Student: The target is a bacterial DUF86 domain-containing protein: MNDEIRKLLFDVFLASEDISSFTEGLDLSAYLKNKMVQKAVEREFEIIGEALNRIKKAEPELLEHVSEYHRIIGFRNILAHGYDIIDEKLVWDAIVRHLPVLVEEVKKLQQ
The starting binder is a nanobody: EVQLVESGGGLVQPGGSLTLSCAASGFAVKKSRMAWYRQAPGKKRELVAGISVLGILYYMDSVKGRFTISRDNAKNSVYLQMNSLRAEDTAVYYCARIAFSNERLRREYHWGQGTLVTVSS

Structure prediction before any mutation:
């Protein structure tokens, strides 16, 4: 694993920590009411998806250890287009179901 | 006001050691993501090592096993212990606080002034 890939994994981890921090203590109802948090989370998922996409192009075998990378890369594409209506419940599902798995998998890769 | 002040740079021989310090004010190091970057002449500023809010440590392969990042929450400071120094480690080293701006929807860095490390062969 070279330094460029380690930098991309670092970016994924930082963005994941941000999302966890932004949403700490929120439930779905509170999240749906907070547009500032929604926008920040969506931007962080764009960052994660971009980093994973660059890892996929450079060293795809690493992503065998990131169980849902296709979902997250696809999610980033939706968020980046600007014409699509973003389903905030889908974003919330990513926060609560998929993000914790991503964090643990990235931690293992950075060791 | 967020301020970061690096110190401890200097001239050192290959194989030598040096400890860089970063004194922070205007925020708590223990609640922040901190990192060391370096910039060699004619090159882009590059990540060296980082420490997360939770204390997770990150190192680039070029320095792993030789450098150690740490923090002292009581002194509100971050350190970089550099061992087995090589000529390619010659650079200006910068302490950074890494934050996310909700207003600009992007990552923002607060930098110190930098401290020069020269490893002479």
């Amino acid at each position: 694993m070279n330094d460029e890939i380690r930098k991309l994994l670092f970016d994924v981890f930082l963005a994941s920590e941000d999302i966890s921090s932004f949403t700490e203590g929120l439930d779905l109802s509170a999240y749906l009411k907070n547009k500032m948090v929604q926008k920040a989370v969506e931007r962080e998922f764009e960052i994660i998806g971009e980093a994973l996409n660059r890892i996929k192009k450079a060293e795809p075998e690493l992503l065998e250890h990131v169980s849902e990378y296709h979902r997250i890369i696809g999610f980033r594409n939706i968020l980046a287009h600007g014409y699509d209506i973003i389903d905030e419940k889908l974003v919330w599902d990513a926060i609560v179901r998929h993000l914790p798995v991503l964090v643990e998998e990235v931690k293992k890769l950075q060791q | 006001e967020v301020q970061l002040v690096e110190s401890g740079g200097g001239l050192v021989q290959p194989g030598g050691s040096l400890t860089l310090s970063c004194a922070a004010s205007g925020f708590a190091v223990k609640k922040s993501r901190m990192a060391w970057y370096r910039q060699a002449p004619g090159k882009k500023r590059e990540l060296v090592a980082g420490i997360s809010v939770l204390g997770i440590l990150y190192y680039m392969d070029s320095v792993k096993g030789r450098f150690t990042i740490s923090r002292d929450n009581a002194k509100n400071s971050v350190y970089l212990q550099m061992n087995s120094l090589r000529a390619e480690d010659t650079a200006v080293y910068y302490c950074a606080r890494i934050a996310f701006s909700n207003e600009r929807l992007r990552r923002e860095y607060h930098w110190g002034q930098g401290t020069l490390v020269t490893v002479s062969s």
Where do they meet?

Tutor: On target helices, where hydrophobic F10, F13 and L14 lie near acidic E17, D18 and E44. The nanobody uses its framework and all three binding loops, CDR1 to CDR3. Numbering is sequential along each chain, not an antibody scheme. The structures and binding effects here are computed, not measured. Each step is compared with the template, the best design so far.

Student: In CDR2, Y58 rests against target F10, F13 and Q110. What happens to binding with Y to Q at position 58?

Tutor: It is predicted to go down. Glutamine cannot be placed reliably, but it probably lacks the broad surface that tyrosine offers those aromatic rings.

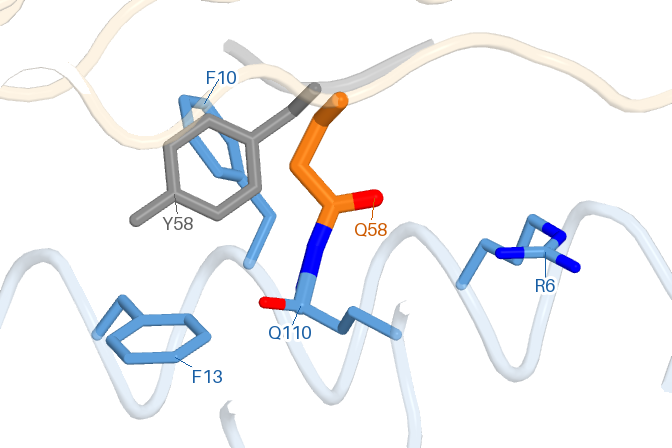
Y to Q at position 58, with the old side chain gray, the new one orange, and target R6, F10, F13 and Q110 blue. Dashes in these pictures mark polar contacts in a single prediction; the text follows the consensus of the predictions, so the two can differ.

Student: Nearby, binder I56 touches target F13. Does I to K at position 56 lose affinity?

Tutor: Yes, predicted affinity falls sharply. The lysine's position is uncertain, though a charge presumably suits that phenyl ring poorly.

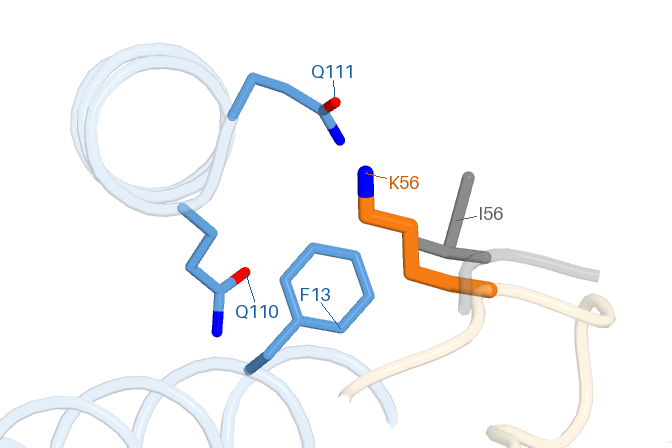
I to K at position 56, with target F13, Q110 and Q111.

Student: In CDR3, R107 contacts target L14 and forms a salt bridge with E44. Say we substitute R to L at position 107. Gain, loss, or no real change?

Tutor: A large predicted loss, with no dependable pose. Leucine may fail because it offers the nearby acids no polar partner.

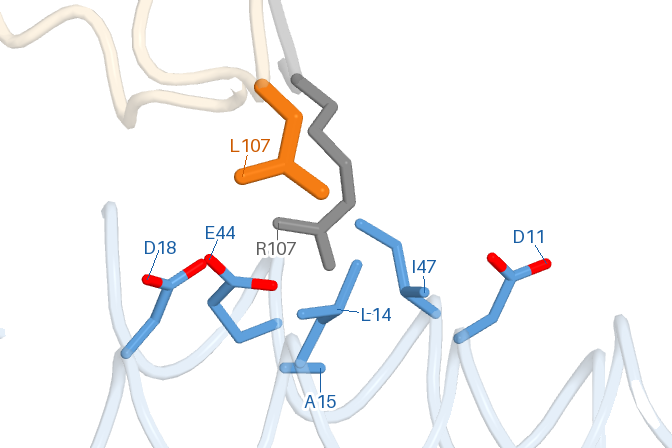
R to L at position 107, laid onto the template's pose beside target L14, D18 and E44.

Student: In CDR1, R33 lies against target L14 and pairs with D18. What does R to T at position 33 do to binding?

Tutor: Predicted binding goes up, and this becomes the template. Threonine keeps the L14 contact without the salt bridge, while binder L54 now meets target E17. A smaller residue may let neighboring CDR2 settle closer.

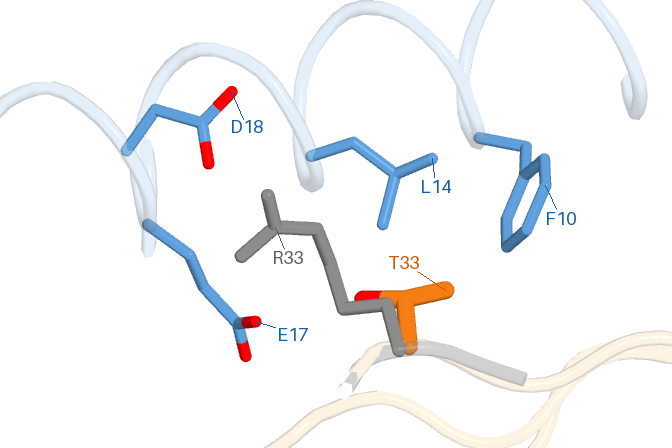
R to T at position 33, with target F10, L14, E17 and D18.

Student: Binder R107 now bridges to both target D18 and E44, still touching L14. Does R to W at position 107 cost affinity?

Tutor: Yes, a great deal in the prediction. No trustworthy pose emerges; perhaps the bulky double ring cannot fit while satisfying those acids.

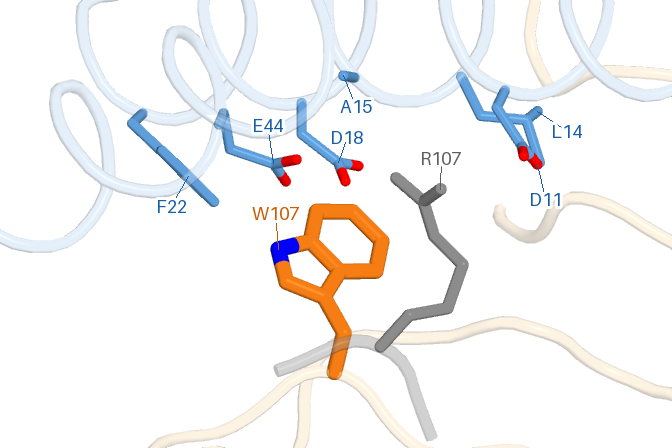
R to W at position 107, laid onto the template's pose beside target L14, D18, F22 and E44.

Student: E103 in CDR3 has no lasting target contact. Suppose we make E to A at position 103. Gain, loss, or neither?

Tutor: No real change is predicted, so the template stays. Alanine finds no partner either, suggesting this side chain matters little, although binder R107 loses its bridge to target D18.

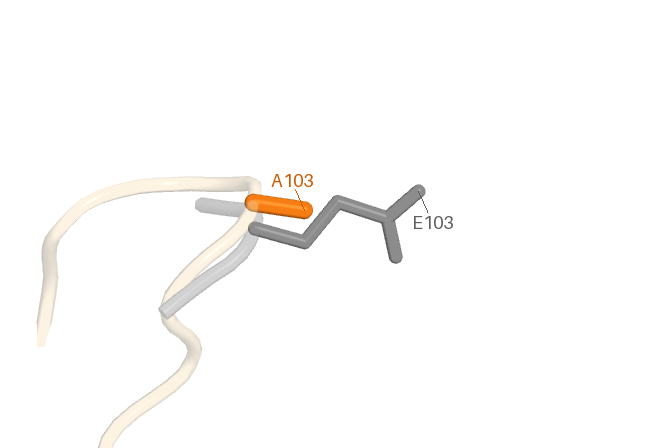
E to A at position 103, with no target residue close enough to draw.

Student: G50 in CDR2 only grazes target F10. What happens with G to T at position 50?

Tutor: Computed binding drops steeply. The new contacts are unclear, but there may be no room for a branched side chain beside that ring.

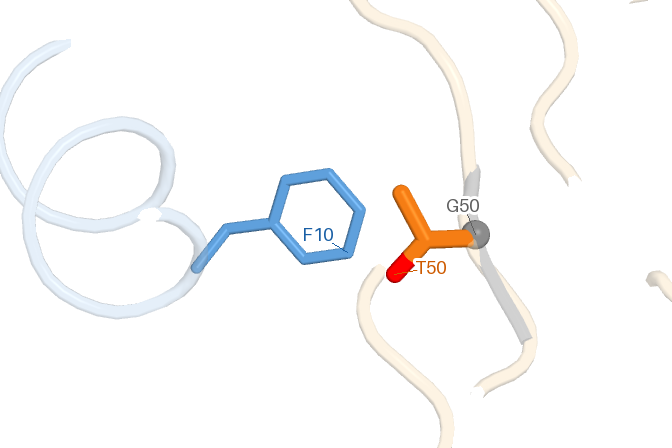
G to T at position 50, laid onto the template's pose beside target F10.

Student: S52, in the same loop, hydrogen-bonds to target E17. Does S to V at position 52 lose affinity?

Tutor: Yes, the predicted loss is large. Valine has no reliable placement, and it lacks the hydroxyl that probably anchors the loop to this carboxylate.

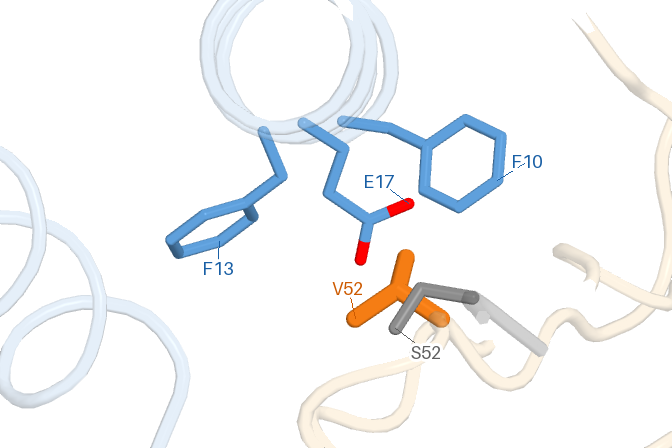
S to V at position 52, with target F10, F13 and E17.

Student: N102 in CDR3 just brushes target F22, M36 and A40. Say we introduce N to I at position 102. Gain, loss, or no real change?

Tutor: A predicted gain, and the substitution is carried forward. Isoleucine nestles against all three, plausibly covering this nonpolar patch better than an amide can. Meanwhile, binder R107 trades its bridges to target D18 and E44 for a hydrogen bond to the D11 backbone.

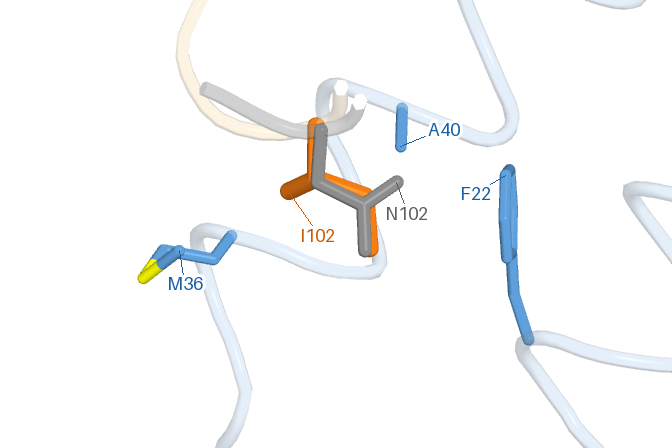
N to I at position 102, with target F22, M36 and A40.

Student: With isoleucine on that patch, how does binding respond to I to L at position 102?

Tutor: It is expected to stay put, and isoleucine remains. Leucine keeps target F22 and M36 but not A40, while binder K64 gains a hydrogen bond to the backbone of target Q111. The patch seems tolerant of different hydrophobic shapes.

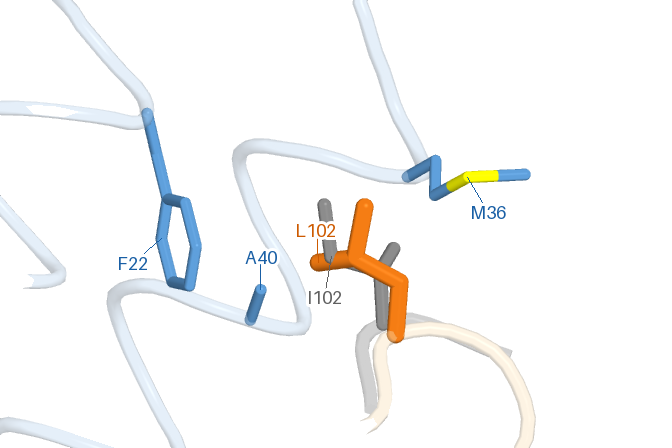
I to L at position 102, with target F22, M36 and A40.

Student: L54 in CDR2 leans on target E17. Does L to F at position 54 lose affinity?

Tutor: No, predicted affinity is preserved, though the template keeps leucine. Phenylalanine leans on the same glutamate, so its ring apparently adds little.

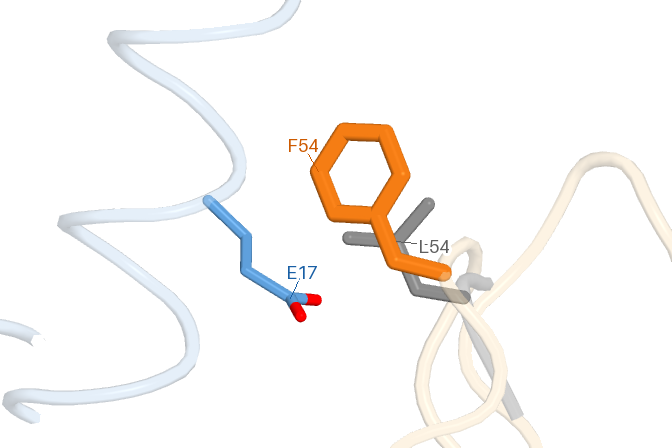
L to F at position 54, with target E17.

Student: F100 in CDR3 sits among target F22, A40, R43 and E44. Imagine F to K at position 100. Gain, loss, or neither?

Tutor: A large computed loss. Lysine touches target D18 and forms a salt bridge with E44, but leaves F22, A40 and R43. Binder I102 picks up target V37, while binder L105 loses target K39 and binder R107 loses its backbone partner. A new charge pair seemingly cannot replace the ring's packing.

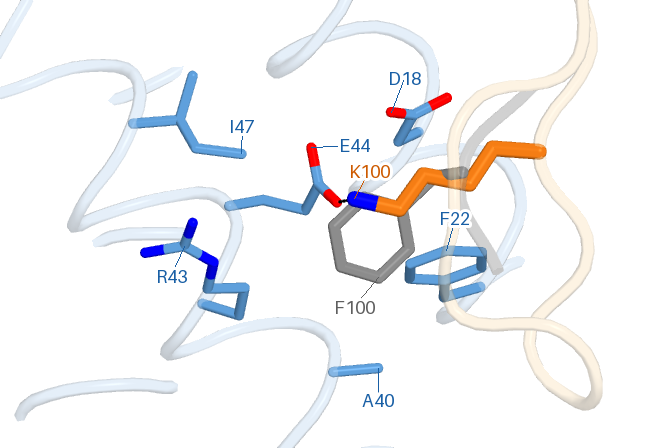
F to K at position 100, with target D18, F22, A40, R43 and E44.

Student: In the template, binder R107 touches target L14 and holds D11 by a salt bridge and a bond to its backbone. What happens with R to Y at position 107?

Tutor: Predicted binding rises, giving a new template. Tyrosine hydrogen-bonds to target D18, E44 and the A15 backbone, and lies against E44 and I47. Elsewhere, binder L47 and Y58 gain target K7 but release F10 and Q110 respectively, and binder M60 leaves target R6. A ring tipped with a hydroxyl probably combines packing and polar bonding in a way that leucine and tryptophan cannot.

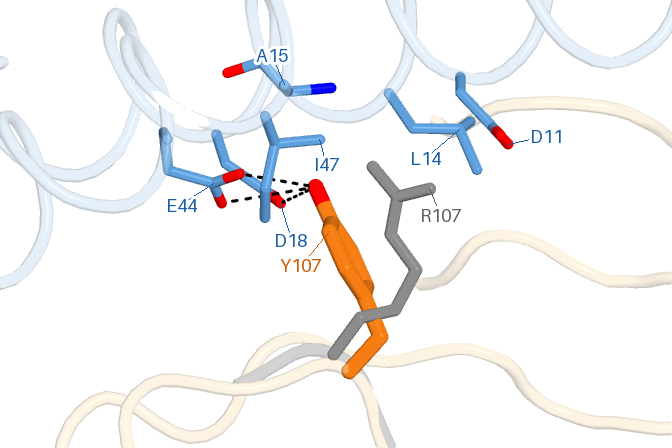
R to Y at position 107, with target D11, A15, D18, E44 and I47.

Student: Binder S52 still hydrogen-bonds to target E17. Does S to N at position 52 sacrifice affinity?

Tutor: Yes, the modelled loss is severe. Asparagine still bonds to E17 and presses against it, and binder Y107 gains target L14, but the backbone of binder V53 loses its bond to E17. The longer side chain may disturb the loop's fit around the glutamate.

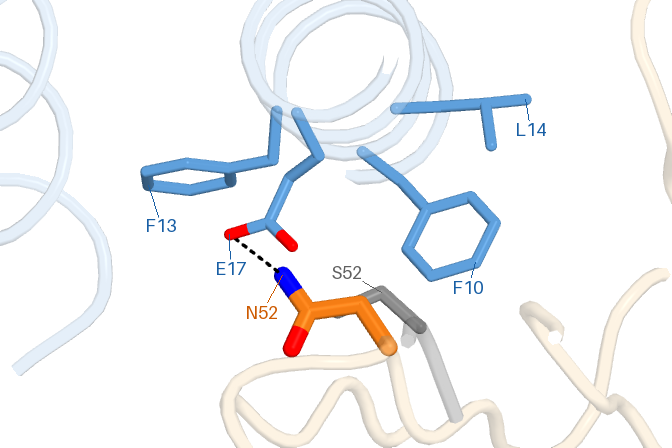
S to N at position 52, with target F10, F13, L14 and E17.

Student: Binder I102 covers target F22, M36 and A40. Say we make I to M at position 102. Gain, loss, or no real change?

Tutor: No real change in predicted binding, so isoleucine stays. Methionine reaches target V37 as well, but covering the original patch appears to be enough.

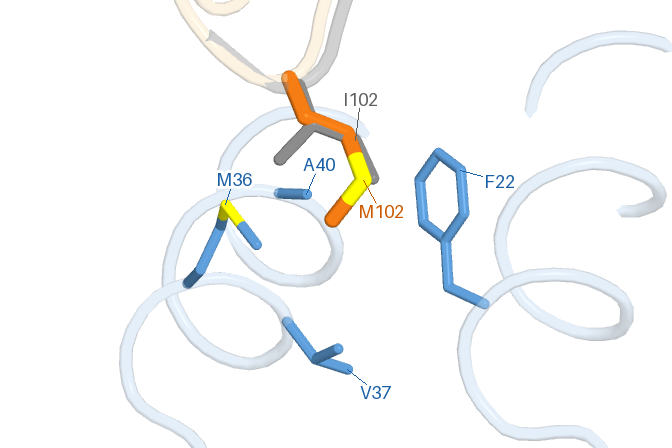
I to M at position 102, with target F22, M36, V37 and A40.

Student: Binder L54 now meets target E17 through both packing and a backbone hydrogen bond. What happens with L to Y at position 54?

Tutor: Binding is predicted to weaken. Tyrosine keeps the packing but loses the bond. Since phenylalanine is tolerated, albeit in an earlier template, the added hydroxyl may be what shifts the loop.

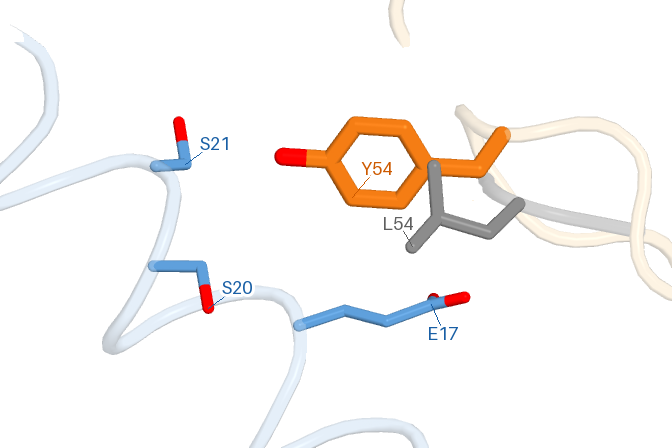
L to Y at position 54, with target E17, S20 and S21.

Student: L57 in CDR2 makes only glancing contact with target F10 and Q110. Does L to Q at position 57 lose affinity?

Tutor: Yes, predicted affinity falls. Glutamine has no steady target partner, binder L54 loses its bond to target E17, and binder Y58 exchanges target R6 and K7 for F13. Binder L47 regains target F10, while binder E46 approaches the like-charged target D3. The effect looks indirect, and the contacts do not single out a cause.

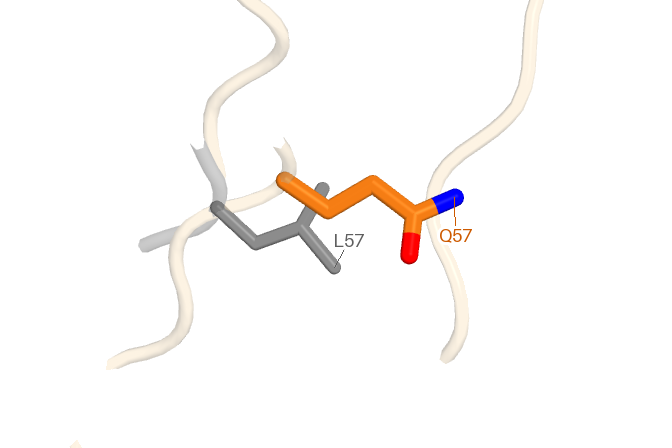
L to Q at position 57, with no target residue close enough to draw.

Student: Which design comes out best overall?

Tutor: The one combining R to T at position 33, N to I at position 102 and R to Y at position 107. It is predicted to bind far better than the start, with a confidently modelled interface. Its sequence is: EVQLVESGGGLVQPGGSLTLSCAASGFAVKKSTMAWYRQAPGKKRELVAGISVLGILYYMDSVKGRFTISRDNAKNSVYLQMNSLRAEDTAVYYCARIAFSIERLRYEYHWGQGTLVTVSS

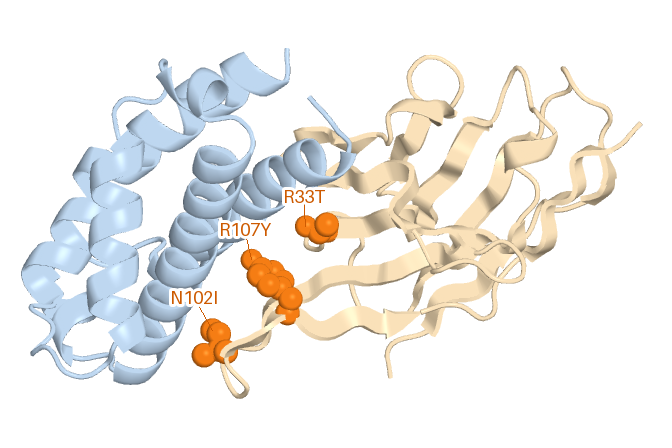
The whole final complex, with the target pale blue, the binder pale orange, and side chains that differ from the start as orange spheres.

Student: So what does this target want from a binder?

Tutor: In CDR2, the predictions favor hydrophobic I56 and aromatic Y58 around target F10, with small, polar S52 and the backbone of positions 53 and 54 gripping target E17. They also favor keeping binder G50 and L57, despite their slight contacts, and compact threonine over arginine at position 33.

In CDR3, they favor aromatic F100, a hydrophobic residue at 102 over target F22 and M36, and tyrosine at 107 bonding to target D18 and E44. Binder L105 and framework D61 also make contacts, but no step tests them.

The predictions argue against lysine at 56 or 100, glutamine at 57 or 58, enlarging 50 or 52, tyrosine at 54, and leucine or tryptophan at 107. Even beside the target's acids, they favor close packing and well-placed hydrogen bonds over simply supplying positive charge.